# Editing a minibinder against NOR51B_2089

The target was the UPF0250 protein NOR51B_2089, from Gammaproteobacteria.

Target sequence: MSPQDPPKIEFPCPYPIKVVGRAGEALEVAIIEIFTRHADDFDQSLMQVRASRAGTFVSITIVIEATGSDQLSALHEDLMATGLVSMVI

Starting binder sequence: SPKEDDLAIVAEAVGDRVKEAGGNLRISPELRRKLEALASIEVKSERARRAKRRLKRLLKIIQ

Computed backbone of the complex, before any changes:
Amino acid sequence: MSPQDPPKIEFPCPYPIKVVGRAGEALEVAIIEIFTRHADDFDQSLMQVRASRAGTFVSITIVIEATGSDQLSALHEDLMATGLVSMVI
Amino acid sequence: SPKEDDLAIVAEAVGDRVKEAGGNLRISPELRRKLEALASIEVKSERARRAKRRLKRLLKIIQ
Repeated sequence: MSPQDPPKIEFPCPYPIKVVGRAGEALEVAIIEIFTRHADDFDQSLMQVRASRAGTFVSITIVIEATGSDQLSALHEDLMATGLVSMVI
Repeated sequence: SPKEDDLAIVAEAVGDRVKEAGGNLRISPELRRKLEALASIEVKSERARRAKRRLKRLLKIIQ
């Protein structure tokens, strides 16, 4: 037993995920397909899309009920594997 | 410029995530390297200079 263990994130919990990439339909379609596969509570109508000032990039925010670190890792791997995502934050 | 546009949207996104996490955001070493590289670009506009400074401050907070 460790008396100094820090507080841990308790799952399930609301977890905001930000996906940054070049603006375009392919990115949004890929995000929808990936999140539908991994998150039972995903609702694409709640995605918040913010474009950069010049419109070249988007930041897309998705909040899910995260079930654990394995789910978040799988989401990250699939998002990066598209080749359309520069960063998952 | 595209690099400055990228810097600005990324700094905003990181700032939102740090705020949502109550200042306790943890990131992978891979993401940290990408953010540090972005925070090191040369910038010309005042907006980009503010974004660069913000991102550098956020990187000191993030674990």

Every structure and binding effect described here was predicted by computation, and none was measured.

## Round 1: D5R/A13R/R47E

We began with D5R/A13R/R47E, and predicted binding was far weaker. On the binder's first helix, D5 had hydrogen-bonded to target S52 and the backbone of target R53 and A54, while A13 grazed target K18. Arginines there may have brought too much bulk and like charge, outweighing any benefit from E47 near target R53. The variant could not be placed reliably, so the starting design remained the parent.

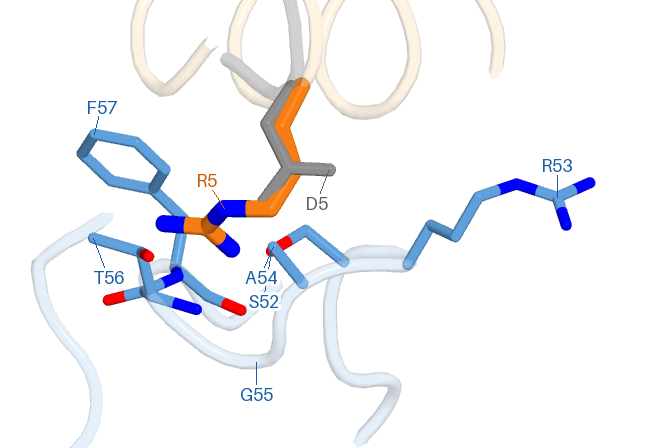
D5R laid onto the parent's pose by target residues S52 to F57, with the old side chain gray, the new one orange and the target's residues blue. Here and below, any dashes link polar atoms that lie close in one sampled model; the text counts only contacts that most of the models share.

## Round 2: D16E/R47Y

D16E/R47Y was predicted to improve binding. Binder D16 had simply rested against target K18, whereas the longer glutamate formed salt bridges with target K18 and R50. On the third helix, tyrosine kept arginine's packing against target R53 without setting two positive charges side by side. Both edits made sense for a basic surface, and either could have supplied the gain. Both went into the new parent.

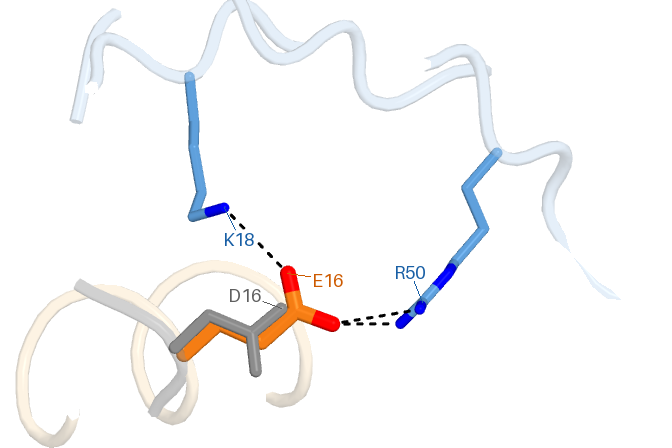
D16E with target K18 and R50.

## Round 3: D5E/L35G

With D5E/L35G, predicted binding was weaker, and the parent stood. Binder E5 kept much of aspartate's hold on the target loop, losing the hydrogen bond to the R53 backbone but adding one to T56. On the second helix, glycine gave up nearly all of L35's contact with target M87. Glycine also tends to loosen helices, making it a plausible, though unproven, cause.

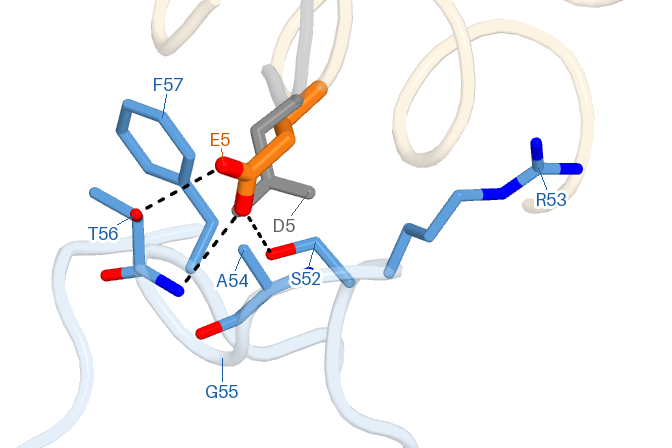
D5E beside target S52, R53, A54, T56 and F57.

## Round 4: R17H/L31M/Y47F

R17H/L31M/Y47F was expected to reduce affinity sharply and was dropped. Histidine still lay against target P16, K18 and I89, but lacked arginine's hydrogen bond to the P16 backbone. Binder M31 held on to target M87 while letting go of I89, and F47 met target R53 as tyrosine had. The losses at binder positions 17 and 31 offered the likeliest explanation.

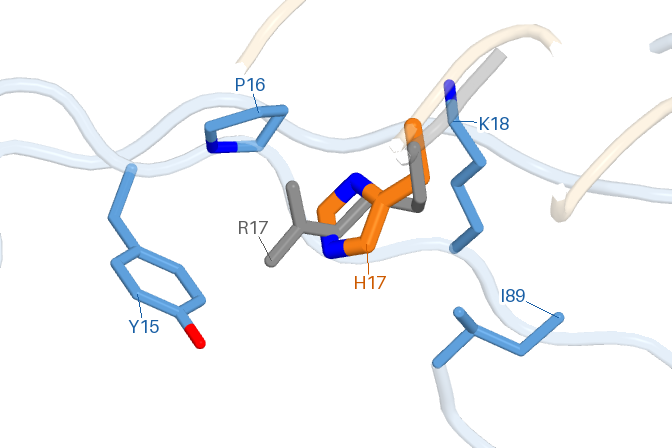
R17H among target Y15, P16, K18 and I89.

## Round 5: D5M/E16S

Next came D5M/E16S, predicted to impair binding severely. Think about what those two acids had been doing: binder D5 hydrogen-bonded to the target loop from S52 to T56, and E16 paired with target K18 and R50. Methionine is a poor hydrogen-bond partner and serine has no charge, so both attachments probably suffered. No dependable pose emerged to confirm this, and neither edit was kept.

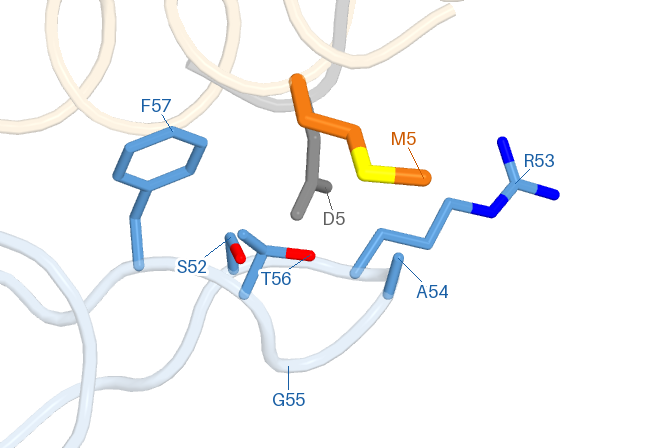
D5M laid onto the parent's pose, alongside target residues S52 to F57.

## Round 6: L35Y/L38I

Predicted binding was much weaker after L35Y/L38I, so the parent stayed. Binder Y35 retained leucine's contact with target M87 and also reached target I89, while position 38 only brushed M87 before and after. The contacts did not explain the drop. Perhaps a bulky ring or a beta-branched side chain sat badly in the second helix.

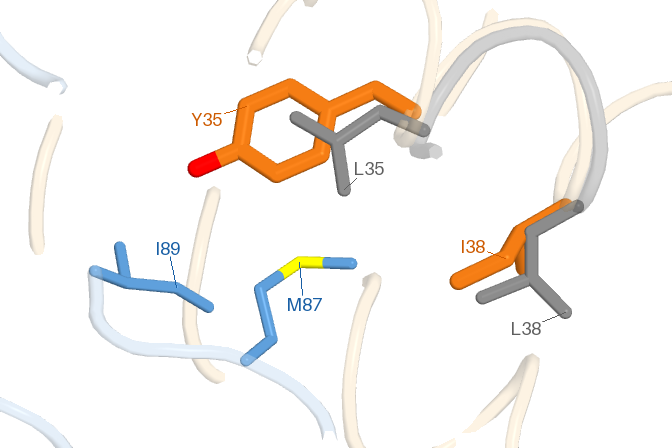
L35Y/L38I with target M87 and I89.

## Round 7: P2M/A8E/I62V

P2M/A8E/I62V was expected to enhance affinity. In the binder's opening loop, proline had hardly reached target F57; the longer, flexible methionine settled against both V20 and F57 of the target. Neither position 8 nor 62 made lasting contact with the target, before or after.

The neighbours adjusted too. Binder D6 took over the hydrogen bond to target S52 from D5, and binder A13 came against target K18. Extra hydrophobic packing by M2 was an appealing explanation, although it was never tested alone. All three edits entered the new parent.

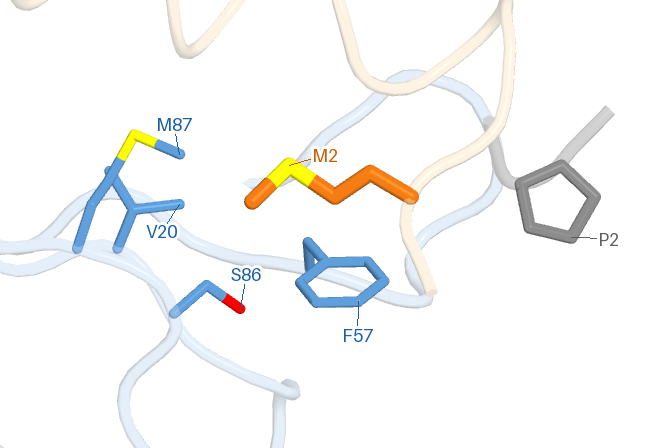
P2M with target V20, F57, S86 and M87, the old binder laid onto the new pose.

## Round 8: M2I/V14N

For M2I/V14N, predicted binding was far weaker, and the parent was retained. Binder M2 had covered target V20 and F57, and V14 had leaned on target I89. Isoleucine has less reach than methionine, and asparagine would bring a polar amide to a greasy contact. Either might have hurt, but the modelled placement was too uncertain to say how.

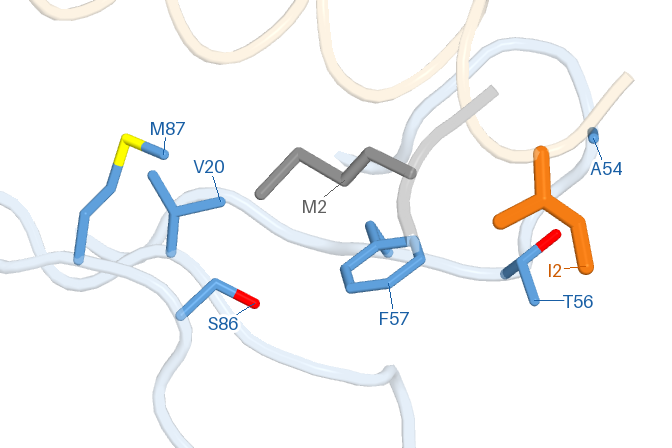
M2I laid onto the parent's pose, near target V20, F57 and M87.

## Round 9: D6N/E12W/A13W

D6N/E12W/A13W was predicted to impair binding greatly and was discarded. Here the binder sat differently. W12 gave up glutamate's salt bridge with target R50 and lay against target A51, S52 and F57 to S59. W13 moved from target K18 to V20, S59 and I89, while N6 bonded to target S86 instead of S52. The two large rings may not have fitted the original arrangement, and their new contacts evidently did not compensate.

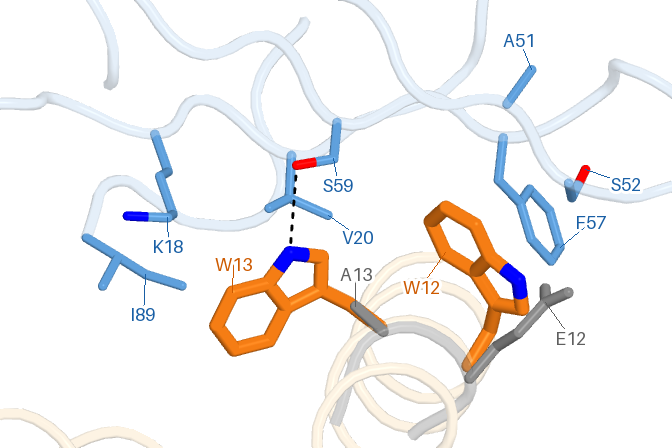
E12W/A13W with target K18, V20, S52, F57, S59 and I89, the old binder laid onto the new pose.

## Round 10: D5S/R17V/K34R

D5S/R17V/K34R was expected to reduce affinity by a wide margin, leaving the parent in place. Binder R17 had hydrogen-bonded to target Y15 and the backbone of target P16 and I89. Valine kept some packing, but its side chain could make none of those bonds. Meanwhile S5 lost touch with target R53, R34 with target M87, and the unedited binder I9 with target F57 and V58. The damage may well have been shared.

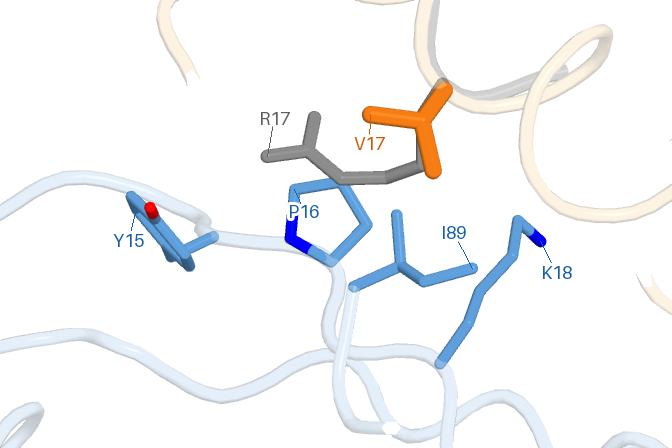
R17V beside target Y15, P16, K18 and I89.

## Round 11: D6S/E16V/L31P

Much weaker predicted binding followed D6S/E16V/L31P, and none of it was carried forward. Each edit removed something: S6 lost the hydrogen bond to target S52, V16 the salt bridge to target K18, and P31 the packing against target M87 and I89. Proline could also have distorted the second helix, which might explain why binder V10, R17 and E20 lost contacts as well.

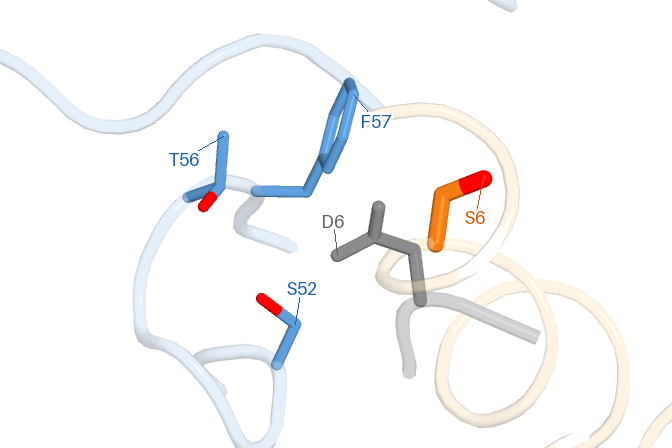
D6S with target S52, T56 and F57.

## Round 12: E16D/L31M

E16D/L31M was predicted to impair binding heavily, so the parent held. Notice how little seemed to change: binder D16 still formed a salt bridge with target K18, and M31 still touched target M87 and I89. The contacts left the loss unexplained. Round 4 had also included L31M, hinting that leucine's shape mattered, but this round undid an edit from round 2 as well.

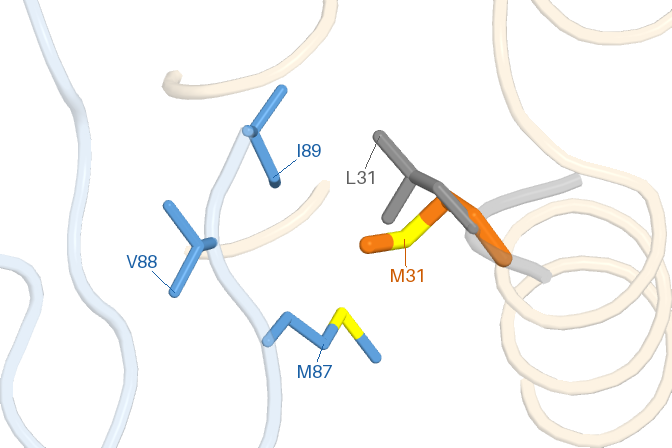
L31M against target M87, V88 and I89.

## Round 13: D6L/E20W

D6L/E20W left predicted binding about the same. Binder L6 stayed against target F57 but lost the hydrogen bond to target S52, which binder D5 picked up. The neighbouring aspartates seemed able to cover for each other. Farther along the first helix, tryptophan rested on target P16 as glutamate had. With no clear gain, the parent stayed.

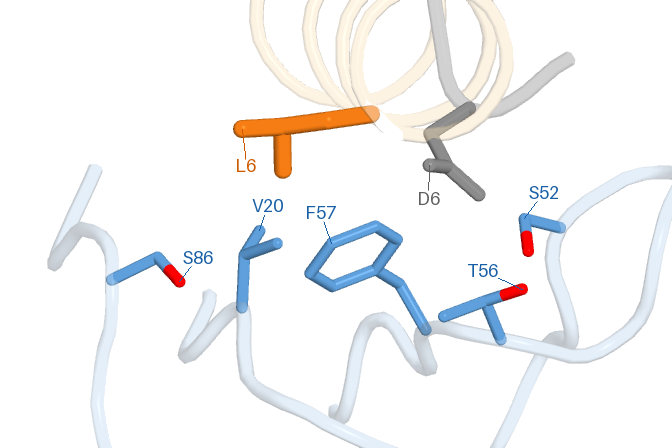
D6L among target V20, S52, T56, F57 and S86.

## Round 14: R26V/E30D

Expected affinity was essentially unchanged by R26V/E30D. Binder R26, in a loop, had only skimmed target P6, and E30, on the second helix, had been just as loosely associated with target H76 and M80. Neither replacement held a steady contact, suggesting that this edge of the interface contributed little. The edits were not kept.

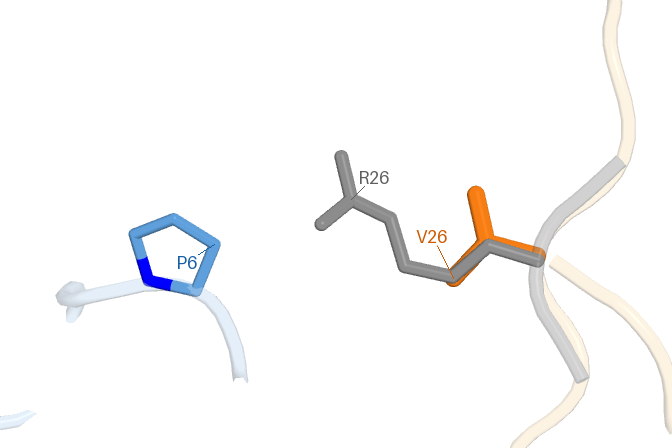
R26V with target P6.

## Round 15: E20I/L31F

With E20I/L31F, predicted binding was far weaker, and the parent remained. Binder I20 all but withdrew from target P16. F31 still met target M87 and I89, but elsewhere binder M2 left target V20 and D6 left target S52. The larger ring might have nudged the binder out of position, although its effect could not be separated from that of E20I.

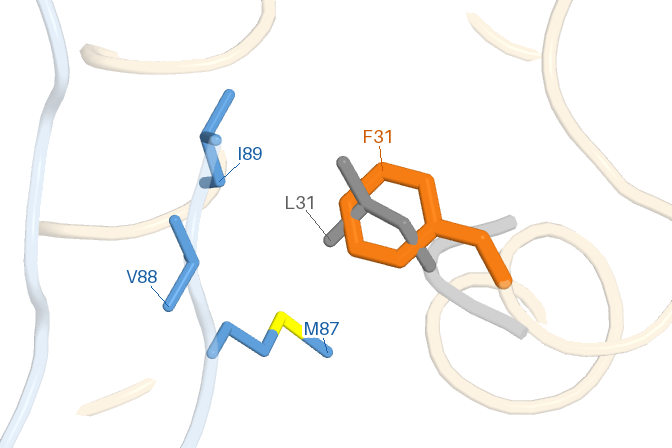
L31F beside target M87, V88 and I89.

## Round 16: I9S/E16W

I9S/E16W was expected to reduce affinity steeply and was set aside. Binder I9 had nestled against target S52, F57, V58 and S59, a space that a small, polar serine would struggle to fill. Tryptophan, for its part, could not replace E16's salt bridge to target K18. Both explanations rested on the parent's structure, since the variant gave no trustworthy pose.

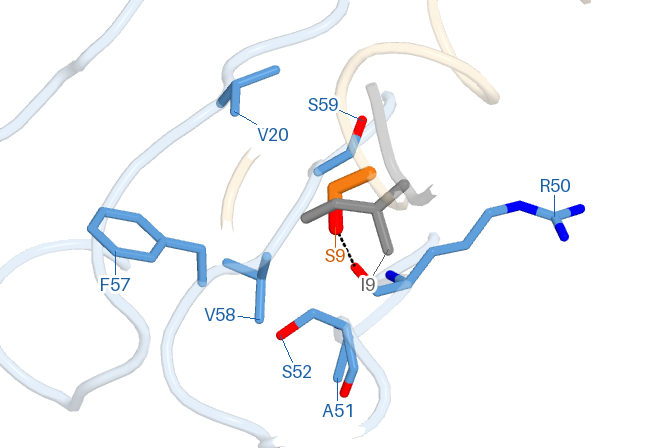
I9S with target V20, R50, S52, F57, V58 and S59.

## Round 17: V14I/R17I/L31I

V14I/R17I/L31I was predicted to impair binding severely and was not adopted. All three original binder residues had converged on target I89. Isoleucines would reshape that cluster and remove R17's side-chain hydrogen bonds. The binder found no convincing placement, so we could only infer that hydrophobic character alone was not enough here.

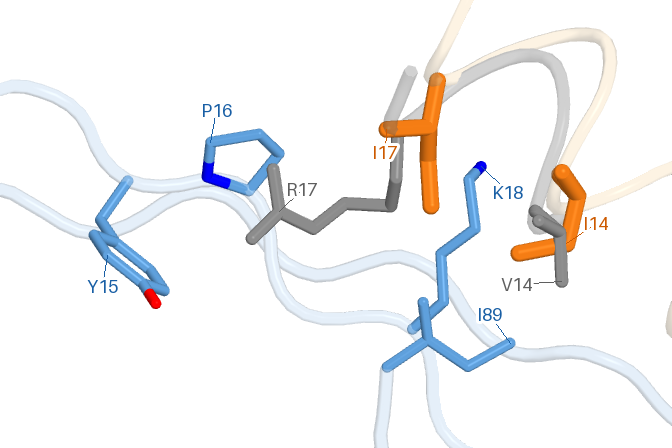
V14I/R17I among target Y15, P16, K18 and I89.

## The best design and what the target favored

The best design was the parent made in round 7. It carried P2M/A8E/D16E/R47Y/I62V, and its predicted binding was far stronger than the starting design's, with a confidently modelled interface.

Final binder sequence: SMKEDDLEIVAEAVGERVKEAGGNLRISPELRRKLEALASIEVKSEYARRAKRRLKRLLKIVQ

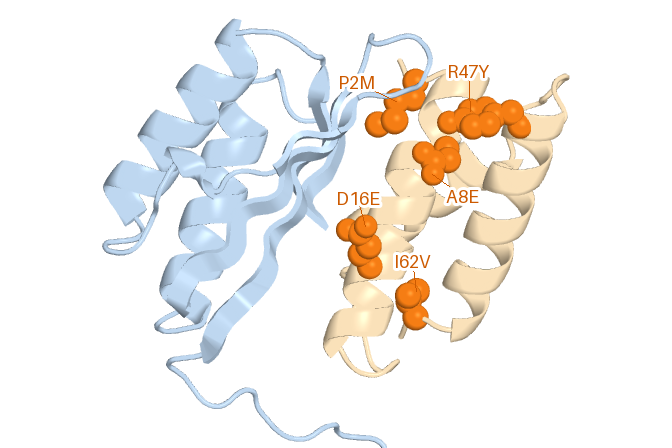
The whole final complex, with the target pale blue, the binder pale orange and the side chains that differ from the start as orange spheres.

So what did this target want? Since edits always came in groups, the lessons for single positions remained inferences. The predictions favored well-fitted hydrophobic side chains along the target's strands: binder M2 and I9 around target F57, and binder V10, V14 and L31 over target M87 and I89. Every variant that replaced binder L31 or L35 had weaker predicted binding.

Around that core, they favored acids at binder positions 12 and 16, facing target R50 and K18, and an uncharged tyrosine at 47 beside target R53. The best design also held the target's backbone through R17 and K34, and an aspartate at binder position 5 or 6 seemed sufficient to engage target S52. Binder positions 26 and 30 tolerated change, as did 6 and 20 with leucine and tryptophan.

The predictions argued against removing the acids at binder positions 12 and 16, shortening R17, making 9 or 14 polar, crowding 13 with a large side chain, or putting glycine or proline into the second helix.